# A nanobody against a UBC core domain

A tyrosine in a loop of the target lies within reach of all three of the nanobody's binding loops, CDR1, CDR2 and CDR3. Around it are hydrophobic and acidic side chains and a helix rich in small residues. The target is a eukaryotic UBC core domain-containing protein.

Target sequence: MILPWDGGTFKLTLQFTEDYPNKPPTVRFVSRMFHPNIYADGSICLDILQNQWSPIYDVAAILTSIQSLLCDPNPNSPANSEAARMFSENKREYNRRVREIVEQSWTAD

Starting nanobody: QLQLVESGGGLVQAGGSMRLSCAASRNIYTYEMGWHRQAPGKQRELVAKIFLGAALYADSVKGRFTISRDNTKNTVYLQMNSLKVEDTAVYYCAARKLSTGEEYWGQGTQVTVSS

A model of the two together, with the target as the first chain:
């Protein structure tokens, strides 16, 4: 289901500490998102950024995992209940809302 | 769903080498792939894992085992060198989808190292 997200340009911040790579960086979307696993403040409900972190994950691994999450939402980690319900119950409306978010990404500050 | 089938196990003498293969039923690019093992009477333990080309090894196998993957064949390998009797176990291929935490496991392949 990557197609509704296709063409979007989204900003993230990665804030590293001196404990990296033993601990994950803090990763947060700056761009507005509409996704079951992304909180309103842009933080991401993704275990590899929390308790399933591994020191072998570099920036490419983090970004690849987030891209995979956009395509395949995790129903067991809801961060946005409206998006999660829409994804499971009304996929056409979900895709329409995501396309609006993609269009907003083109004009965001 | 992702299916994993291990092959390549068997009997080998201590000091010998063996290569395990794990064939996946679909593209594994976005999965963290790994090998685990379980000796009789012991808990299953991580042997090696790989994501995108970075790998992590258990201390007990560092320098002797190498995990690798071929995404074009959807296959993961474990090259085991300088085998010890202590390496005797059932070896399992595992995949973890990092975005969801979903895990998929193979049936296992027996590796027996004789002295």
């Amino acid at each position: 289901m990557i197609l509704p997200w296709d063409g979007g340009t989204f900003k993230l911040t990665l804030q590293f500490t001196e404990d990296y790579p033993n601990k994950p960086p803090t990763v947060r979307f700056v761009s507005r998102m509409f996704h079951p696993n992304i909180y309103a403040d842009g933080s991401i409900c993704l275990d590899i950024l929390q308790n399933q972190w591994s020191p072998i994950y570099d920036v490419a691994a983090i970004l690849t995992s987030i891209q995979s999450l956009l395509c395949d939402p995790n129903p067991n980690s809801p961060a946005n209940s409206e998006a999660a319900r829409m994804f499971s119950e009304n996929k056409r409306e979900y895709n329409r809302r995501v396309r609006e978010i993609v269009e907003q990404s083109w004009t965001a500050d | 769903q992702l299916q994993l089938v291990e092959s390549g196990g068997g009997l080998v003498q201590a000091g010998g080498s063996m290569r395990l293969s794990c064939a996946a039923s679909r593209n594994i690019y976005t999965y963290e792939m790994g090998w685990h093992r379980q000796a009789p009477g012991k808990q299953r333990e991580l042997v090696a894992k790989i994501f995108l080309g970075a790998a992590l090894y258990a201390d007990s196998v560092k320098g002797r085992f190498t995990i690798s993957r071929d995404n074009t064949k959807n296959t993961v390998y474990l090259q085991m060198n300088s085998l010890k009797v202590e390496d005797t176990a059932v070896y399992y291929c595992a995949a973890r989808k990092l975005s969801t935490g979903e895990e998929y496991w193979g049936q296992g392949t027996q590796v027996t190292v004789s002295s």

Numbering runs sequentially along each chain and follows no antibody scheme. The tyrosine, Y57, initially meets binder residues E32, F51 and L98. Each step alters the working design, the best one so far. All structures and binding effects here are computed, and however reasonable they look, none has been measured.

## CDR3 along the helix

Step 1 pairs L98V with S99H and is predicted to be neutral. The shorter V98 leaves target I48 and Y57 for S65, while H99 keeps its hold on target S68 and L69 and adds hydrogen bonds to D72. A loss may offset a gain, but the pair cannot establish that. Neither swap is kept.

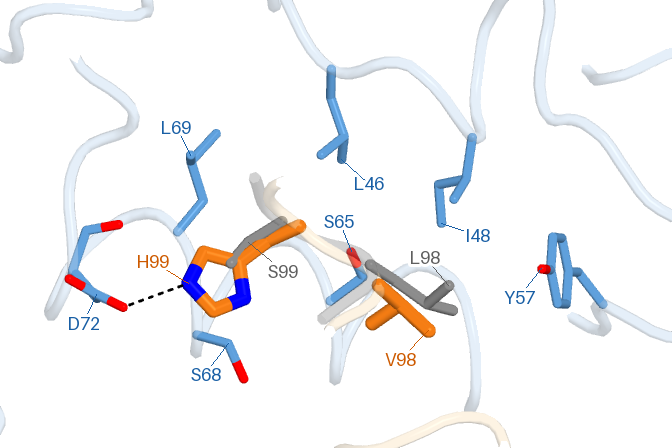
L98V and S99H near target I48, Y57, S65 and D72, with old side chains in gray, new ones in orange and target residues in blue. Each close-up shows one of several predicted models, with close polar atoms joined by dashes; the discussion ignores those that don't recur across predictions.

## CDR2 and the loop around target I56

With K49W in step 2, predicted binding is much weaker. The binder's lysine hydrogen-bonds to target S54 and rests against I56. The tryptophan variant cannot be placed reliably, so crowding by its large ring is only a possible explanation. K49 stays.

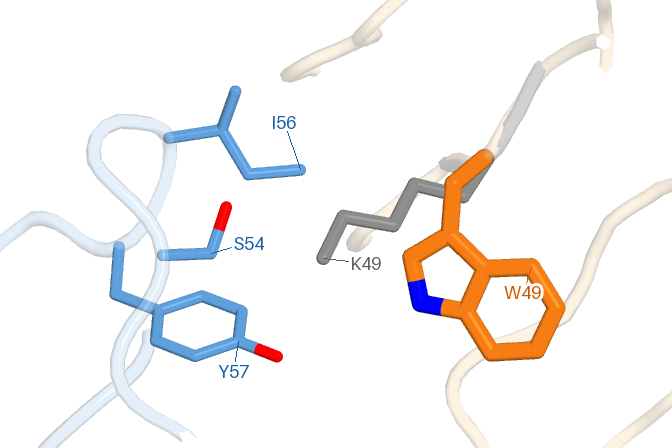
K49W laid onto the earlier design's pose, beside target S54, I56 and Y57.

Step 3, A54N, comes out far ahead in the prediction. Alanine simply leans on target I56. Asparagine preserves that contact and adds hydrogen bonds to the I56 backbone and to D58. Its amide can both donate and accept such bonds, which probably suits this loop. N54 enters the working design.

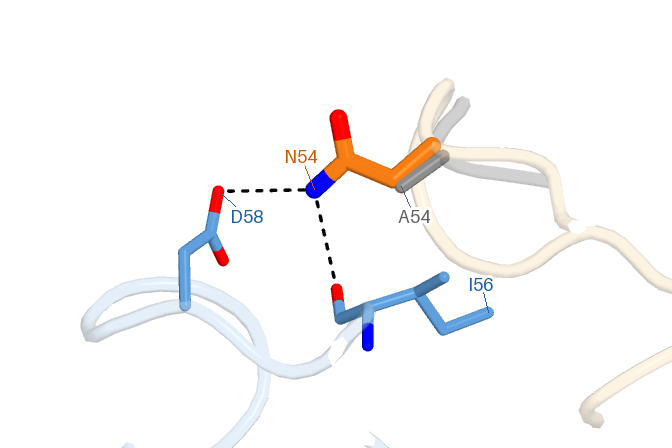
A54N beside target I56 and D58.

Predicted affinity falls sharply with N54S in step 4. Serine still meets target I56 but makes neither hydrogen bond. Polarity alone appears insufficient without the reach and geometry of the amide, and N54 is retained.

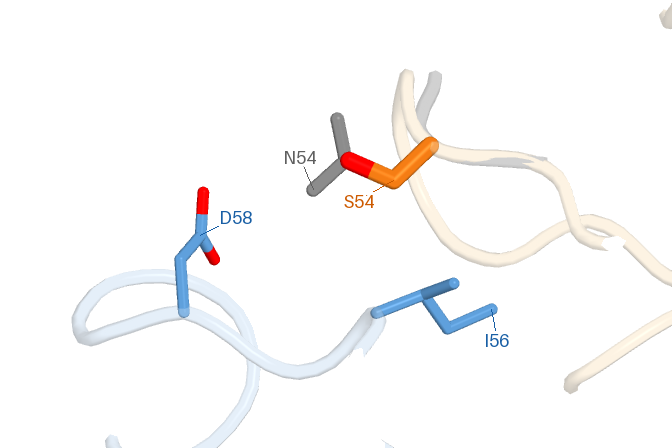
N54S beside target I56 and D58.

## Around target D47 and Y57

In step 5, the CDR3 swap R96D is predicted to be deleterious. Arginine forms a salt bridge with target D47 and lies against Q52, whereas aspartate finds no lasting partner. A negative charge near D47 is probably unwelcome, and the swap is dropped.

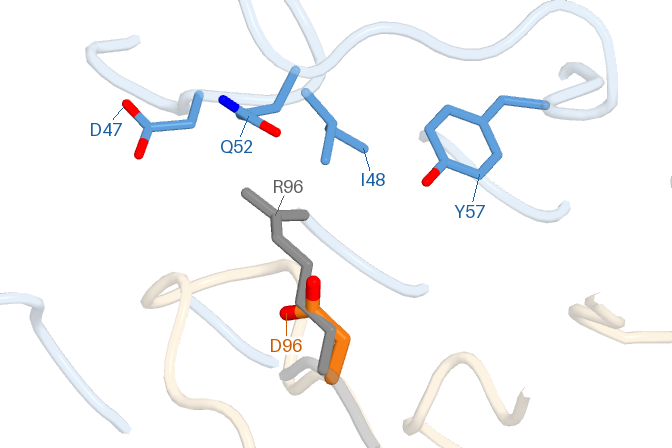
R96D with target D47, I48, Q52 and Y57.

The R96Y variant of step 6 is also predicted to bind worse. Tyrosine maintains contact with target Q52 but cannot form the salt bridge to D47, suggesting that bulk does not replace positive charge. R96 remains.

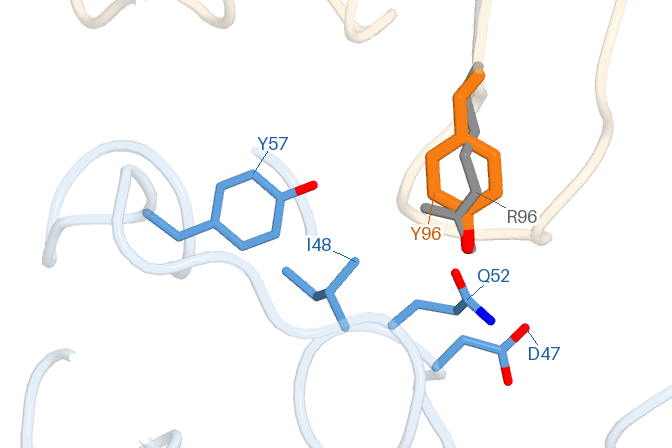
R96Y with target D47, I48, Q52 and Y57.

Step 7 combines E32Y with R96S and comes out far behind in the prediction. It replaces both the glutamate that hydrogen-bonds to target Y57 and the arginine that pairs with D47. No dependable bound arrangement emerges, and the loss cannot be divided between the swaps. Both are discarded.

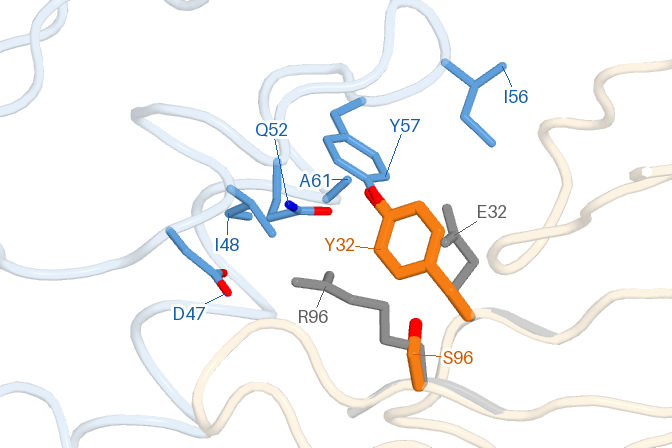
E32Y and R96S laid onto the earlier design's pose, near target D47, Q52 and Y57.

## Small side chains across the binding loops

T30H, in step 8, leaves predicted binding about the same. In CDR1, threonine only grazes target T64. Histidine brushes Q67 and S68 as well, and the binder's Y29 settles against T64. These contacts seem to add little, so T30 stays.

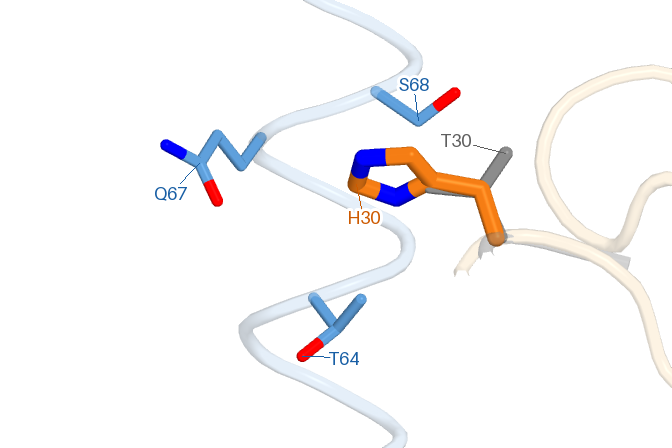
T30H facing target T64, Q67 and S68.

Step 9 introduces N54G, and predicted binding is weaker. Glycine loses the hydrogen bonds to target I56 and D58 and hardly reaches I56 at all. This again points to the value of the amide, which is kept. The contacts do not explain why glycine costs less than serine.

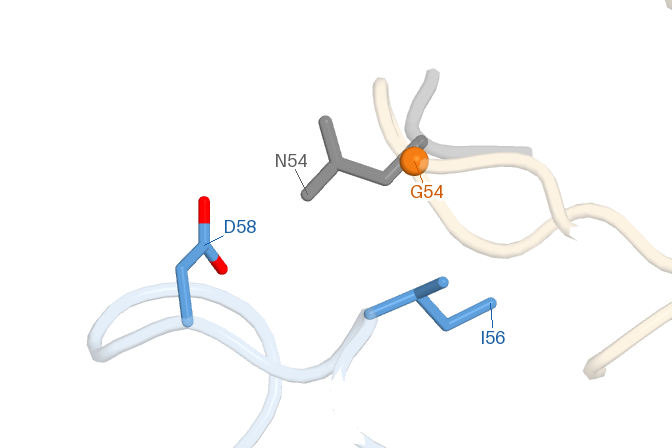
N54G beside target I56 and D58.

In step 10, G101S in CDR3 is predicted to be neutral. Serine turns a glancing contact with target D47 into a hydrogen bond, but binder R96 gives up its salt bridge there and bonds to target Y57. The exchange of partners apparently brings no net gain and is not carried forward.

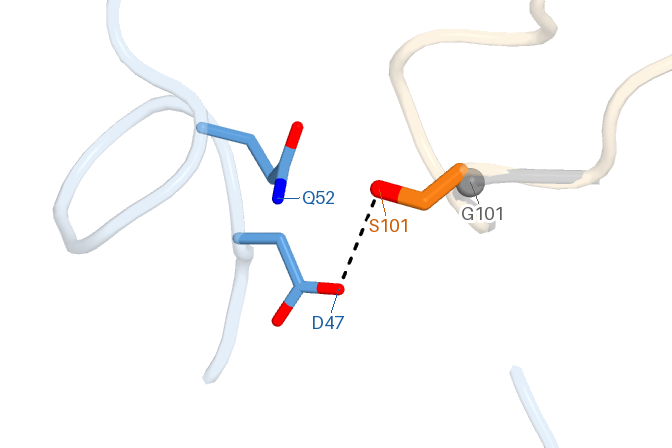
G101S near target D47 and Q52.

## CDR1 along the helix

Predicted affinity rises in step 11, which joins T30Y to G53D. Where threonine scarcely reached the helix, tyrosine lies across target T64 and S68 and hydrogen-bonds to Q67. Binder Y29 and F51 also gain contact with T64. Position 53 has no persistent partner before or after, so the contacts point toward Y30, although this step does not separate the swaps. Both join the working design.

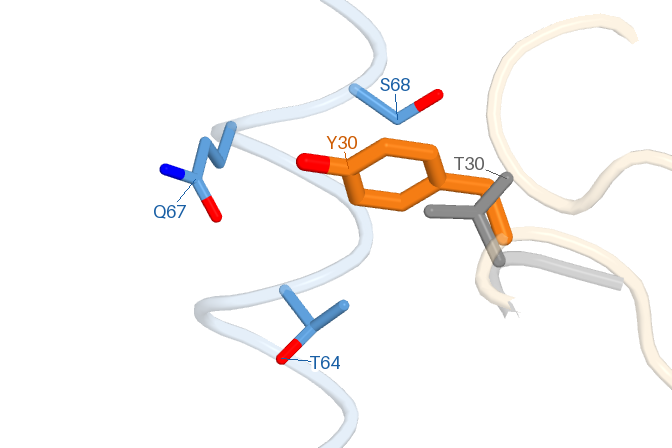
T30Y facing target T64, Q67 and S68.

## The binder's basic side chains

Step 12, R96K, comes out level in the prediction. Lysine hydrogen-bonds to target Q52 and lacks arginine's salt bridge to D47. Since aspartate and tyrosine both fare worse than arginine, positive charge in this region may matter more than that particular bridge. The working design keeps R96.

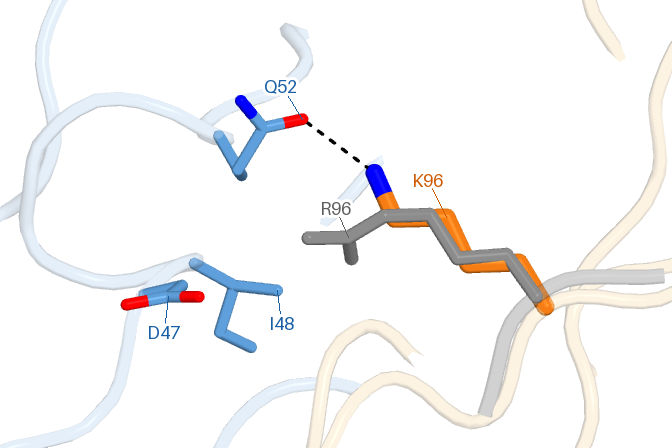
R96K with target D47, I48 and Q52.

With K49L in step 13, the nanobody is predicted to bind worse. Leucine retains neither the hydrogen bond to target S54 nor the contact with I56, and binder R96 also disengages from target D47 and Q52. Together with K49W, this suggests a need for a slender chain with a polar tip, and K49 is retained.

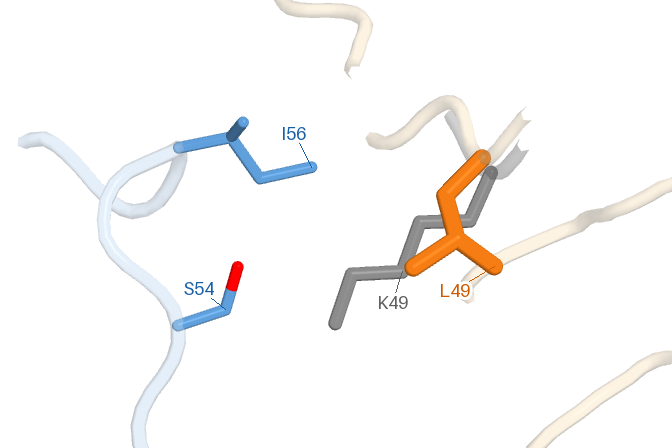
K49L beside target S54 and I56.

## The surface from target Y57 to S68

Step 14 makes the CDR2 swap F51L, and predicted binding is stronger. Leucine keeps the ring's contacts with target Y57 and A61 but releases T64. Meanwhile binder L98 moves from target I48 and Y57 to S65, binder Y30 fits against Q67, and binder S99 loses a hydrogen bond to S68. The smaller side chain may let the loops seat better, though the contacts alone do not explain the gain. L51 is adopted.

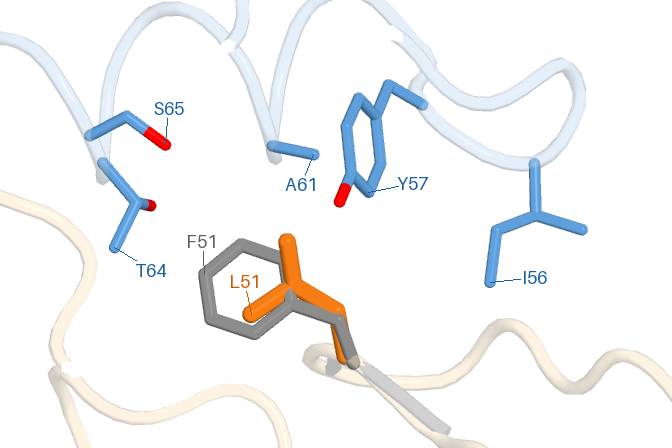
F51L among target Y57, A61, T64 and S65.

A55R and L98F together, in step 15, are predicted to be strongly deleterious. Position 55 only skims target I56 with either side chain, while F98 spreads beyond S65 to T64 and S68. The wider contact gives no clear reason for the loss, and either swap could be responsible. Neither is kept.

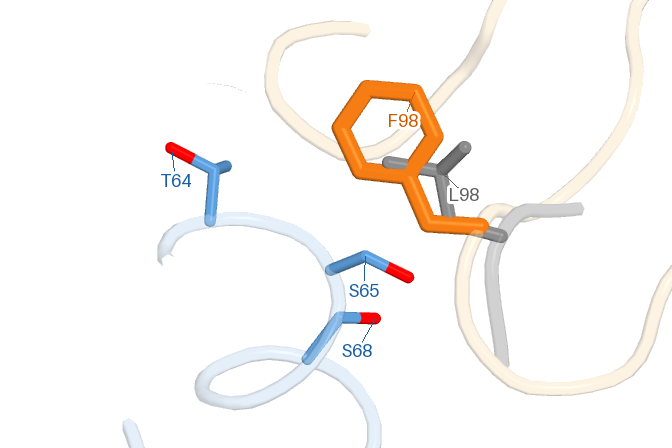
L98F against target T64, S65 and S68.

Predicted affinity falls steeply with L51W in step 16. Tryptophan holds target Y57 and A61, regains T64 and hydrogen-bonds to the A61 backbone. Binder L98 returns from S65 to I48 and Y57, its partners when position 51 was phenylalanine. Both aromatic residues trail leucine, so bulk here may impose a poorer fit despite the added contacts. L51 stays.

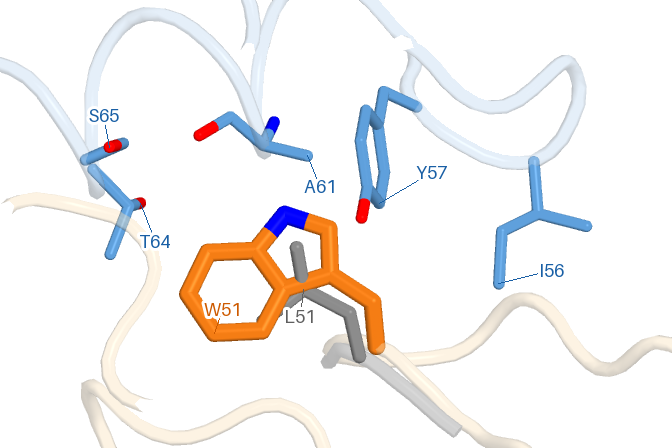
L51W among target Y57, A61, T64 and S65.

Step 17, Y30A, comes out behind in the prediction. Alanine gives up the ring's packing along target T64, Q67 and S68 and the hydrogen bond to Q67, leaving only a faint touch on S68. Because binder D53 is unchanged, this supports a contribution from the tyrosine itself, which is retained.

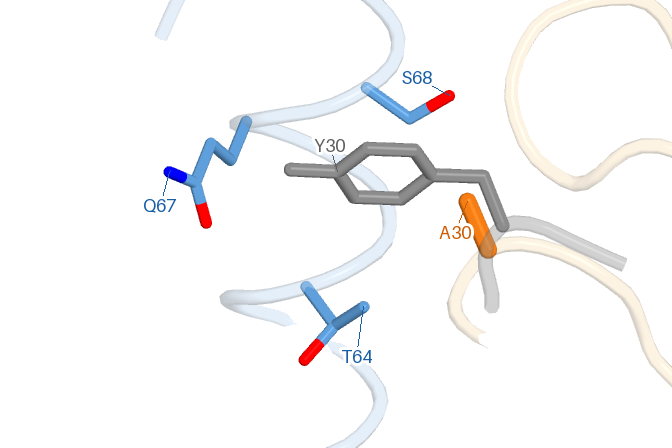
Y30A facing target T64, Q67 and S68.

## The whole interface

The best design is the one from step 14. It carries T30Y, F51L, G53D and A54N, has a confidently modelled interface, and is predicted to bind far better than the starting nanobody.

Final sequence: QLQLVESGGGLVQAGGSMRLSCAASRNIYYYEMGWHRQAPGKQRELVAKILLDNALYADSVKGRFTISRDNTKNTVYLQMNSLKVEDTAVYYCAARKLSTGEEYWGQGTQVTVSS

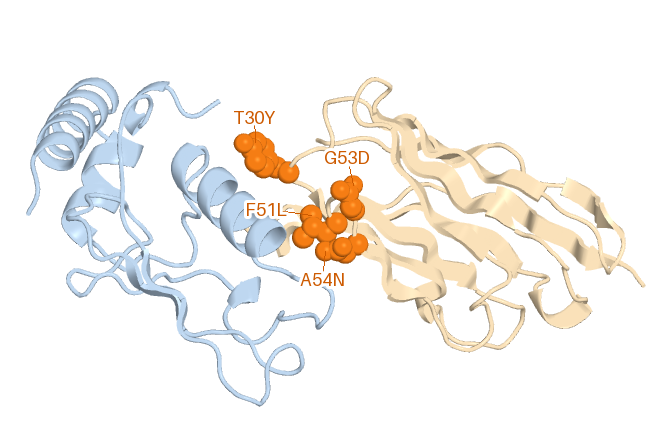
The final complex, with the target in pale blue, the binder in pale orange and side chains that differ from the start as orange spheres.

Against this target, the predictions favor asparagine at binder position 54, bonding to the target's I56 backbone and D58, and tyrosine at 30, covering T64, Q67 and S68. They prefer a medium-sized aliphatic residue, leucine, at 51 against Y57 and A61. They also favor lysine at 49 for S54 and I56, and either arginine or lysine at 96 near D47 and Q52. Binder E32 bonds to target Y57 and binder K97 pairs with target D72, but neither is tested alone, and the value of binder D53 is unresolved.

The predictions disfavor very small residues at 54, alanine at 30, aromatic bulk at 51, hydrophobic replacements at 49 and loss of positive charge at 96. The combinations E32Y with R96S and A55R with L98F also fare poorly. Side chains matched to their partners in size and polar reach appear to serve this surface better than those that simply touch more of it.